The target was a putative reductase from Actinomycetes.

Target sequence: MADLPAAVSIVTTTSATGELHGATISAVTSLSKTPPMLLVCLDANSETLAALEIGRGFLVHIVSESQQDVAMAFAGKGKEKFEKTEWSLSGSGCPRFDEATVVFECSVESMTPGGDHTIVVGNILAIDHAADRSPVVYHRQRMFATSSQ

Starting antibody Fv, with VH and VL each numbered sequentially: VH: DVQLQESGPSLVKPSQTLSLTCSVTGDSISNVPWSWIRKFPGNRLEYMGYVFNKRNKYYNPSLKSRISITRDTSKNQYYLDLNSVTTEDTATYYCANAGFAYWGQGTLVTVSA VL: DIVLTQSPATLSVTPGNSVSLSCRASQSVGNNLHWYQQKSHESPRLLIKYASQRESGIPSRFSGSGSGTDFTLSINSVETEDFGMYFCQQQYKRPTTFGGGTKLEIK

The two are predicted to dock like this:
């Protein structure tokens, strides 16, 4: 699995009580055009997964080369990651990292166990794309920026 | 259960600063962004902004430099300051969490000479 | 800012009848459109999130539909506790904005 290149992504959400959550992931894929859907895989024990429920809004950020430090911060455990990073609230109330290559605004359609992870299917409600930013790919336990493609 | 309570003056003179407090009980404000919203006579609602900390906050451009939203986590309170008010700032002011799931009861502030 | 236009401004109805309230956005907001009820002397209460998803504890007579720019809140068999103001809200782009409201009143 370390030899499989994957885009580095950050999932963020806001719980029912208004608490901010986020986690760096590498398992993101498009699922459907009609209706527009994606899926992400979250660790079954993550607090970010625990904050999700059917219908809950969440954001998927395709991390840009300028955001490698943010991606590392959200790969680790710790409650201070939102205190120590710069973000804004999206219109839907989720933490948004404005320097991302792409931001998908989603709502949870389904959640299905898959071993030590949960597959979260999201309806894509909005897409914000920054054509001038290169995404970061995770490959062989390293993060690499790509050229704009 | 999270409960929010607005407090502050009900009458403010033009050109003064309108200052309101939102007290939160049942939860901590340190990990939750908190918002202010106002409702004008005629029922128009306007989102004013939110605060999480000094780094992460947002003010509606319609209010520009007149607005400041701050917090005191030790008191579980957050504050609205609106400078240089006019009669057009007469409204019912609500505090709410950023997800708008919890709202205070609202406090009417009248700006009048 | 995204402008939300609600119509009608006032809707008079006899309890037991059904109504539809309209909200139109000045640009697409996808499904990021939410409905609130506000009764006299109360704070707003979330009814419908993401255009069509009923909030927990909201009676099934409330439903929402639409996407993009045109949205509808429907109330089947209006009850006396339903009278009050109804607002739509978009959370697609900052700042979040609200419609001007529809007053639902007894005929």
């Amino acid at each position: 699995m370390a030899d499989l290149p994957a885009a580095v992504s950050i999932v963020t959400t806001t719980s029912a009580t208004g608490e901010l959550h986020g986690a760096t992931i590498s398992a993101v894929t498009s699922l459907s055009k009609t209706p527009p859907m994606l899926l992400v895989c979250l660790d079954a024990n993550s607090e970010t997964l625990a904050a999700l429920e059917i219908g809950r809004g969440f954001l998927v950020h395709i991390v840009s080369e300028s955001q490698q430090d943010v991606a590392m911060a959200f790969a680790g455990k710790g409650k201070e990651k939102f205190e120590k990073t710069e973000w804004s609230l999206s219109g839907s109330g989720c933490p948004r990292f404005d320097e991302a290559t792409v931001v998908f605004e989603c709502s949870v359609e389904s959640m299905t166990p898959g071993g030590d992870h949960t597959i979260v299917v999201g309806n894509i409600l909005a897409i914000d794309h920054a054509a001038d930013r290169s995404p970061v790919v995770y490959h062989r336990q390293r993060m690499f920026a790509t050229s704009s493609q | 259960d999270v409960q929010l309570q607005e407090s502050g003056p009900s009458l403010v003179k033009p050109s003064q600063t309108l200052s309101l407090t939102c007290s939160v009980t049942g939860d901590s404000i340190s990990n939750v962004p908190w918002s202010w919203i106002r409702k004008f006579p005629g029922n128009r609602l306007e989102y004013m902004g939110y605060v999480f900390n000094k780094r992460n906050k947002y003010y509606n451009p319609s209010l520009k430099s007149r607005i400041s939203i701050t917090r005191d986590t030790s008191k579980n309170q957050y504050y609205l300051d609106l400078n240089s008010v006019t009669t057009e700032d007469t409204a019912t002011y609500y505090c709410a969490n950023a997800g708008f799931a919890y709202w205070g009861q609202g406090t009417l502030v009248t700006v009048s000479a | 800012d995204i402008v939300l236009t609600q119509s009608p401004a006032t809707l008079s109805v006899t309890p037991g009848n059904s109504v539809s309230l309209s909200c139109r956005a000045s640009q697409s907001v996808g499904n990021n459109l939410h409905w609130y009820q506000q009764k006299s002397h109360e704070s707003p209460r979330l009814l419908i999130k993401y255009a069509s998803q009923r909030e927990s504890g909201i009676p099934s007579r409330f439903s929402g539909s639409g996407s993009g720019t045109d949205f509808t809140l429907s109330i089947n068999s209006v009850e006396t506790e339903d009278f009050g103001m109804y607002f739509c809200q978009q959370q697609y782009k900052r700042p979040t904005t609200f419609g001007g409201g529809t007053k639902l009143e007894i005929k």

Every structure and outcome described here is a computed prediction of the interface, with no laboratory measurement behind it.

The first variant carried two mutations in CDR-H2, VH Arg55 to Tyr and VH Asn56 to Thr. Arg55 had hydrogen-bonded to the backbone of target Lys84 and rested against Glu86. Asn56 had bonded to the target backbone at Phe82, Thr85 and Trp87 while lying against Trp87. The result was a large predicted loss, and the starting design remained the baseline. The variant could not be placed reliably on the target. An asparagine amide can both donate and accept hydrogen bonds, and the shorter threonine probably could not reach the same backbone groups, although the arginine's removal may have mattered as much.

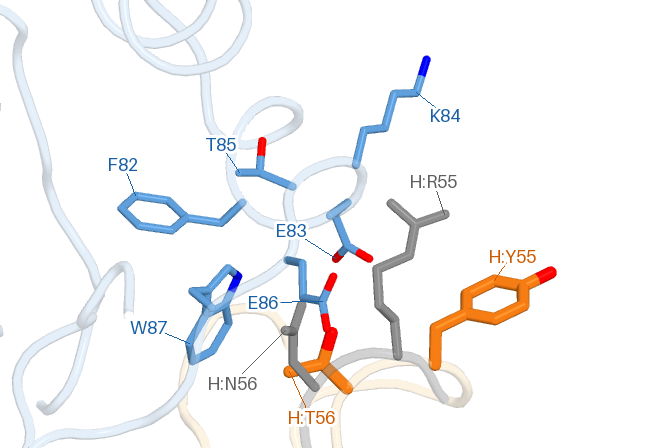
VH Arg55 to Tyr and VH Asn56 to Thr beside target Phe82 through Trp87, with old side chains in gray, new ones in orange and target residues in blue. In every panel, a dashed line is a polar contact in that particular model; the text counts only contacts that most of the models share.

VL Tyr92 to Phe took the hydroxyl off a CDR-L3 ring that sat against target Ala126. This gave a predicted gain, and the variant became the baseline. The phenylalanine kept the contact with Ala126. The hydroxyl had made no hydrogen bond to the target, so a fully nonpolar ring may have suited this spot better, though the contacts themselves showed no difference.

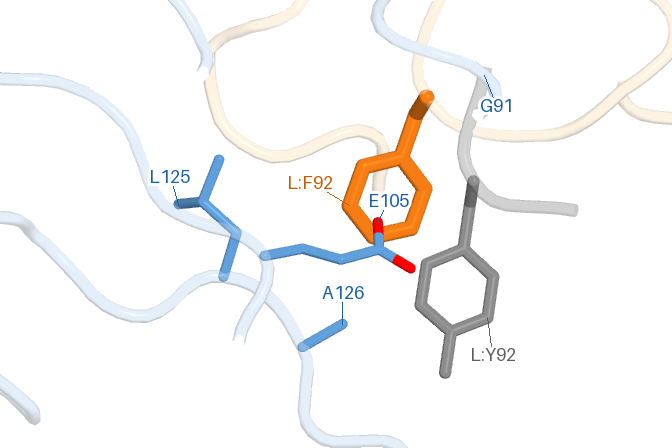
VL Tyr92 to Phe, with target Gly91, Glu105, Leu125 and Ala126.

VH Phe52 to Tyr was paired with VL Asn32 to Asp. Phe52, in CDR-H2, had nestled among target Leu20, Phe82, Glu83 and Trp87, while Asn32, in CDR-L1, lay against target Ser92 in this baseline. A large predicted loss followed, and neither mutation was kept. The tyrosine met the same residues as before, the aspartate only grazed Ser92, and VH Asn53 lost its hydrogen bond to the backbone of target Glu83. A hydroxyl in a mostly nonpolar pocket could have been costly, as could a new negative charge facing an acidic target, but the pairing left the two inseparable.

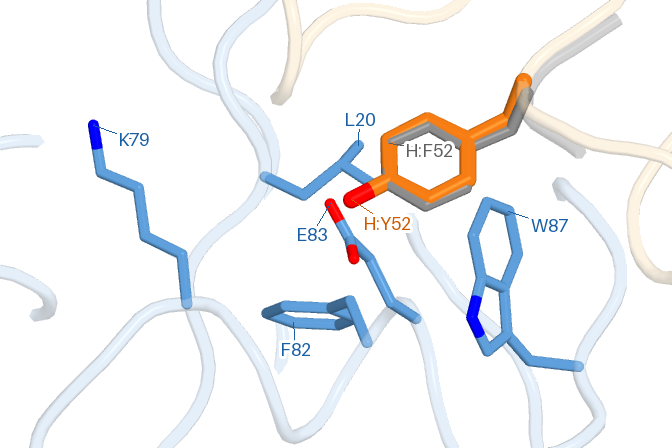
VH Phe52 to Tyr, with target Leu20, Lys79, Phe82, Glu83 and Trp87.

In CDR-H1, VH Val32 to His replaced a small branched side chain that leaned on the target strand at Gly18 and Glu19. The variant showed a predicted loss and was set aside. Histidine held both contacts and added hydrogen bonds to the backbone of those residues. Elsewhere, however, target Glu83 lost its hydrogen bond with VH Asn53 and its salt bridge with framework VH Arg71, and VH Tyr102 left target Thr17. Accommodating the ring probably shifted VH enough to outweigh the new bonds.

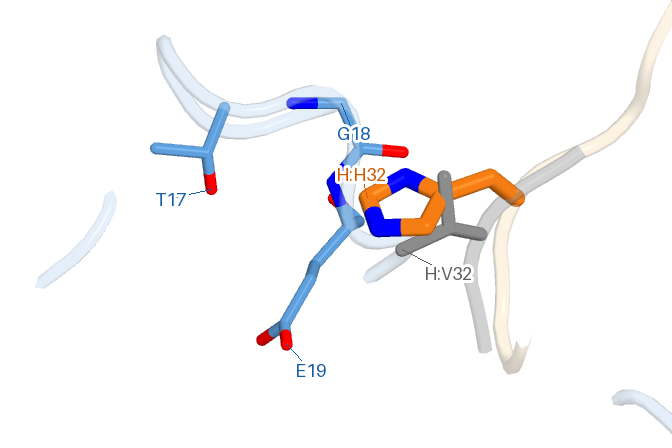
VH Val32 to His, with target Thr17, Gly18 and Glu19.

VH Tyr50 to Lys altered a CDR-H2 residue that both lay against target Leu89 and hydrogen-bonded to its backbone. The predicted loss was large, so the baseline stood. No dependable binding pose emerged. Lysine can donate a hydrogen bond, but a flexible, charged chain was probably a poor substitute for a rigid ring beside a leucine.

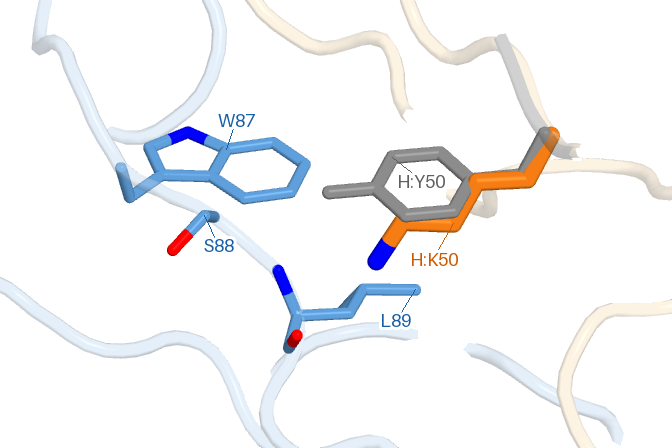
VH Tyr50 to Lys, overlaid on the baseline pose, with target Trp87, Ser88 and Leu89.

Next came VH Val32 to Ile together with VH Gly99 to Ala. The valine was the one resting on target Gly18 and Glu19, and the glycine, in CDR-H3, had no consistent contact with the target. Together they produced a predicted gain, and both entered the baseline. Isoleucine kept the valine's partners, and the alanine brushed target Thr14, Ser15, Ala16 and Gly18, although VH Asn31 lost its main-chain hydrogen bond with target Leu20. Each mutation added a little nonpolar bulk, which may have filled space along this stretch, and alanine may also have stiffened the loop. Neither was tested alone, so the gain belonged to the pair.

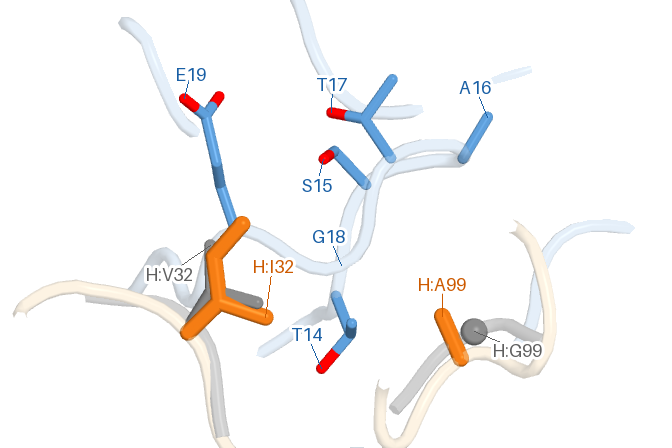
VH Val32 to Ile and VH Gly99 to Ala, with target Thr14 through Glu19.

VH Phe52 to Ser put a small polar residue where the ring had met target Leu20, Phe82, Glu83 and Trp87. It brought a large predicted loss and was dropped. Serine reached only Trp87, and VH Asn53 and VH Arg55 both lost hydrogen bonds to the backbone of target Glu83. The phenylalanine apparently filled the pocket and also steadied the loop for its polar neighbors.

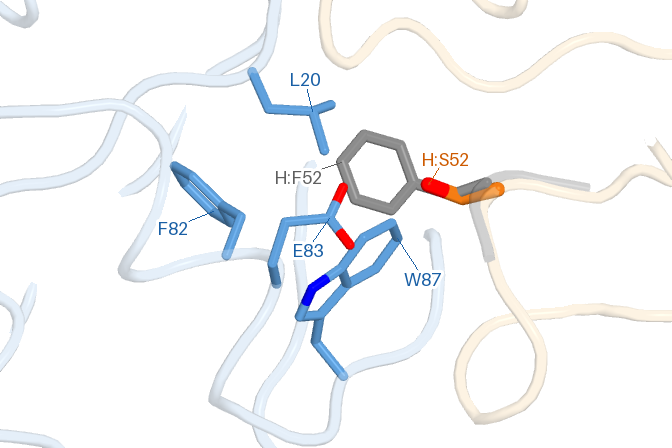
VH Phe52 to Ser, with target Leu20, Phe82, Glu83 and Trp87.

One position along, VH Asn53 to Leu changed the residue that hydrogen-bonded to the backbone of target Glu83, in a short helix. The baseline was retained after a large predicted loss. Leucine touched Glu83 but had no polar side-chain group to bond with it. VH Phe52 also came away from target Leu20, and VH Asn56 lost its bond to the backbone of target Phe82. The two side chains are similar in size, so the missing amide was the likely cause, with effects that spread through CDR-H2.

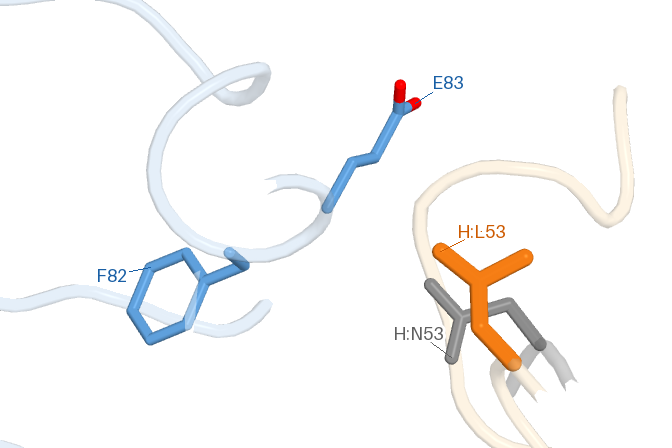
VH Asn53 to Leu, with target Phe82 and Glu83.

VH Tyr50 to Leu offered an aliphatic side chain in place of the tyrosine that contacted target Leu89 and bonded to its backbone. This too ended in a large predicted loss and was not adopted. Leucine still touched Leu89, but the hydrogen bond was gone. VH Asn53 and VH Arg55 lost their bonds to the backbone of target Glu83, and VH Asn56 its bond to that of Phe82, while VH Asn31 regained its main-chain bond with target Leu20. Nonpolar contact alone seemed insufficient to hold CDR-H2 in place.

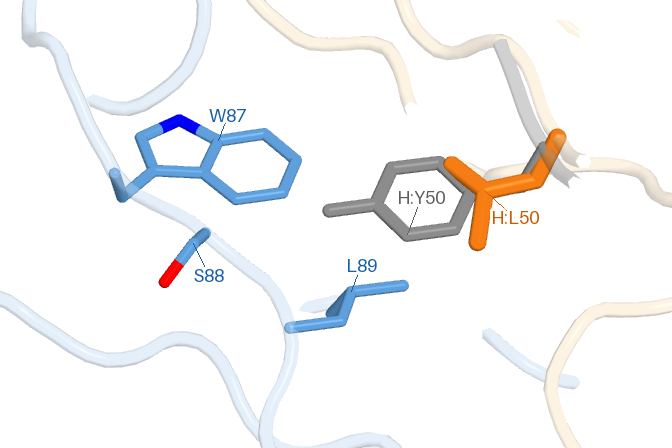
VH Tyr50 to Leu, with target Trp87, Ser88 and Leu89.

Another variant combined VH Asn31 to Ile with VH Asn56 to His. Asn31 had only skimmed target Glu19 and Leu20, whereas Asn56 bonded to the target backbone at Phe82, Thr85 and Trp87. The pair was rejected with a large predicted loss. Isoleucine settled against Glu19. Histidine touched Glu83 and Trp87 and hydrogen-bonded to Trp87 and the backbone of Thr85, but the backbone bonds to Phe82 and Trp87 disappeared, as did that between VH Asn53 and target Glu83. The bulkier ring probably fitted this turn less well than the amide, though a cost from the isoleucine could not be excluded.

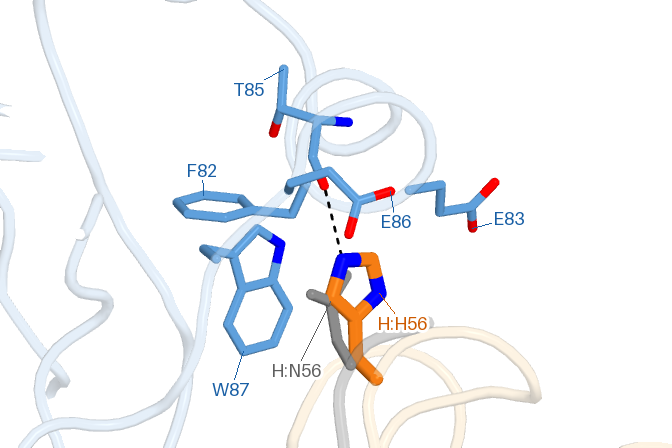
VH Asn56 to His, with target Phe82, Glu83, Thr85, Glu86 and Trp87.

VH Tyr50 to Phe and VH Tyr102 to Phe each removed a hydroxyl. Tyr50 had touched target Leu89 and bonded to its backbone, and Tyr102, in CDR-H3, had lain against target Thr17. The outcome was a large predicted loss, leaving the baseline unchanged. Phe50 contacted target Trp87 and Leu89 without the hydrogen bond, and Phe102 stayed on Thr17. The lost bond was the likelier cause, in keeping with the lysine and leucine variants at VH position 50, but this variant did not isolate it.

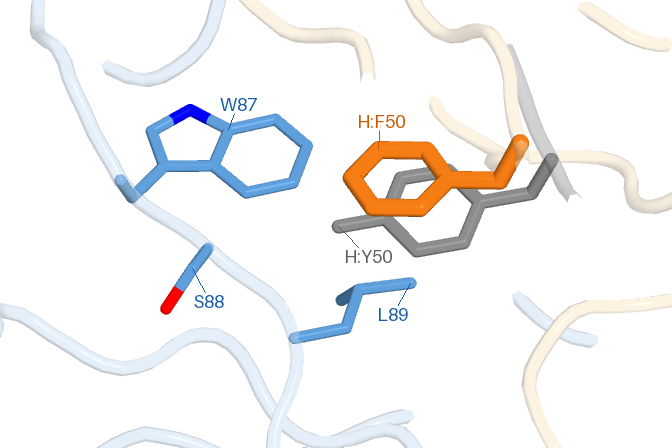
VH Tyr50 to Phe, with target Trp87, Ser88 and Leu89.

VL Asn32 to Met lengthened a side chain that by then made only glancing contact with target Ser92. A predicted gain made this variant the new baseline. Methionine reached target Ser107 and Leu125, both in strands, and VL Arg94 gained a hydrogen bond to target Ser88. A long, flexible, nonpolar chain probably took advantage of a surface that the short asparagine had left unused.

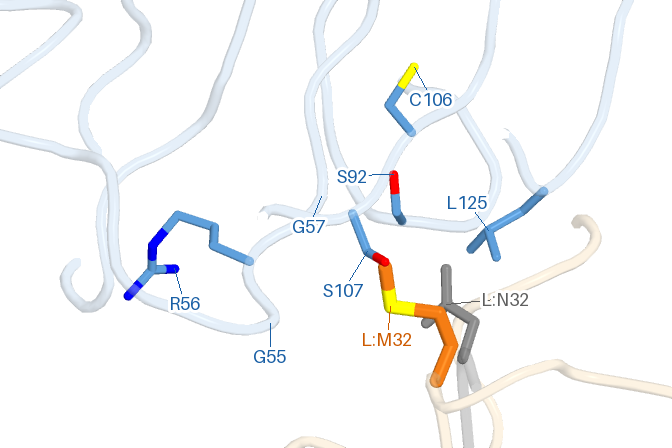
VL Asn32 to Met, with target Gly55, Arg56, Gly57, Ser92, Cys106, Ser107 and Leu125.

In CDR-L2, VL Tyr50 to Gln replaced a ring that, in this baseline, covered target Gly55 and Arg56 and hydrogen-bonded to the arginine. The change led to a predicted loss and was not carried forward. Glutamine kept only the Gly55 contact, while VL Arg94 picked up one with target Ser90. A flat ring can lie close over a glycine and alongside an arginine, and the narrower amide probably could not do both.

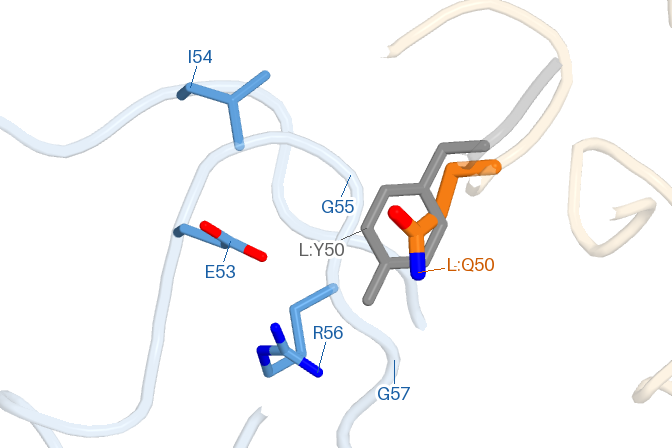
VL Tyr50 to Gln, with target Glu53 through Gly57.

VH Pro33 to Leu was tried with VL Asn31 to Thr. The proline, in CDR-H1, had sat against target Leu20 and Leu89, and the asparagine, in CDR-L1, had lightly touched target Gly55, Ser107 and Leu125. This combination registered a predicted loss, and the baseline held. The new leucine kept Leu89 but exchanged Leu20 for Trp87, and the threonine made no lasting contact. VH Asn31 recovered its main-chain bond with target Leu20, while VL Arg94 lost its bond to target Ser88. Proline's compact ring may have fitted better between the target leucines, but either mutation could have been responsible.

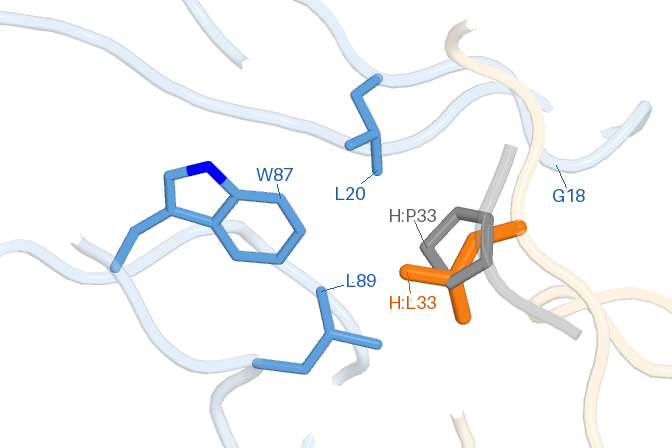
VH Pro33 to Leu, with target Gly18, Leu20, Trp87 and Leu89.

The best design overall was the baseline carrying VH Val32 to Ile, VH Gly99 to Ala, VL Asn32 to Met and VL Tyr92 to Phe. It showed a large predicted gain over the start, with a confidently modelled interface.

Its sequence was: VH: DVQLQESGPSLVKPSQTLSLTCSVTGDSISNIPWSWIRKFPGNRLEYMGYVFNKRNKYYNPSLKSRISITRDTSKNQYYLDLNSVTTEDTATYYCANAAFAYWGQGTLVTVSA VL: DIVLTQSPATLSVTPGNSVSLSCRASQSVGNMLHWYQQKSHESPRLLIKYASQRESGIPSRFSGSGSGTDFTLSINSVETEDFGMYFCQQQFKRPTTFGGGTKLEIK

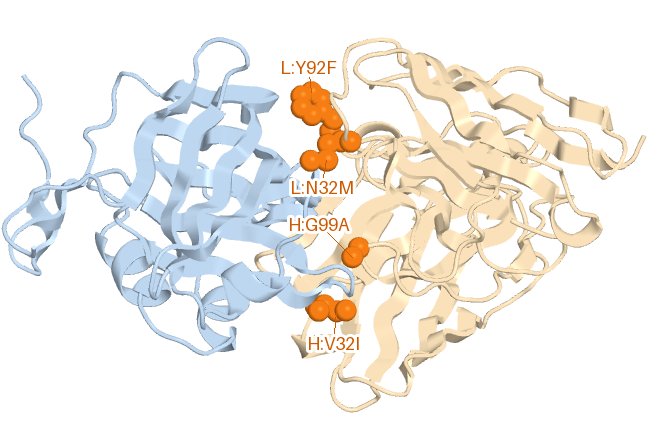
The whole final complex, with the target in pale blue, the binder in pale orange and the side chains that differ from the start as orange spheres.

The predictions favored keeping CDR-H2 intact against target Phe82 through Leu89. That meant tyrosine at VH 50 to bond to the Leu89 backbone, phenylalanine at VH 52 among Leu20, Phe82 and Trp87, and asparagine at VH 53 to bond to Glu83. VH Arg55 and Asn56 supplied further backbone bonds and, like VH Pro33 nearby, were changed only in paired variants, all with predicted losses. On the VL side, tyrosine at position 50 was preferred over glutamine against target Gly55 and Arg56.

Predicted gains came from modest nonpolar changes around this core: VH Ile32 with Ala99 near target Thr14 through Glu19, and VL Met32 and Phe92, which both ended up against target Leu125. The predictions argued against shrinking the aromatic anchors, removing polar groups that bonded to target backbone, and adding new bonds at the expense of existing ones, particularly those to target Glu83.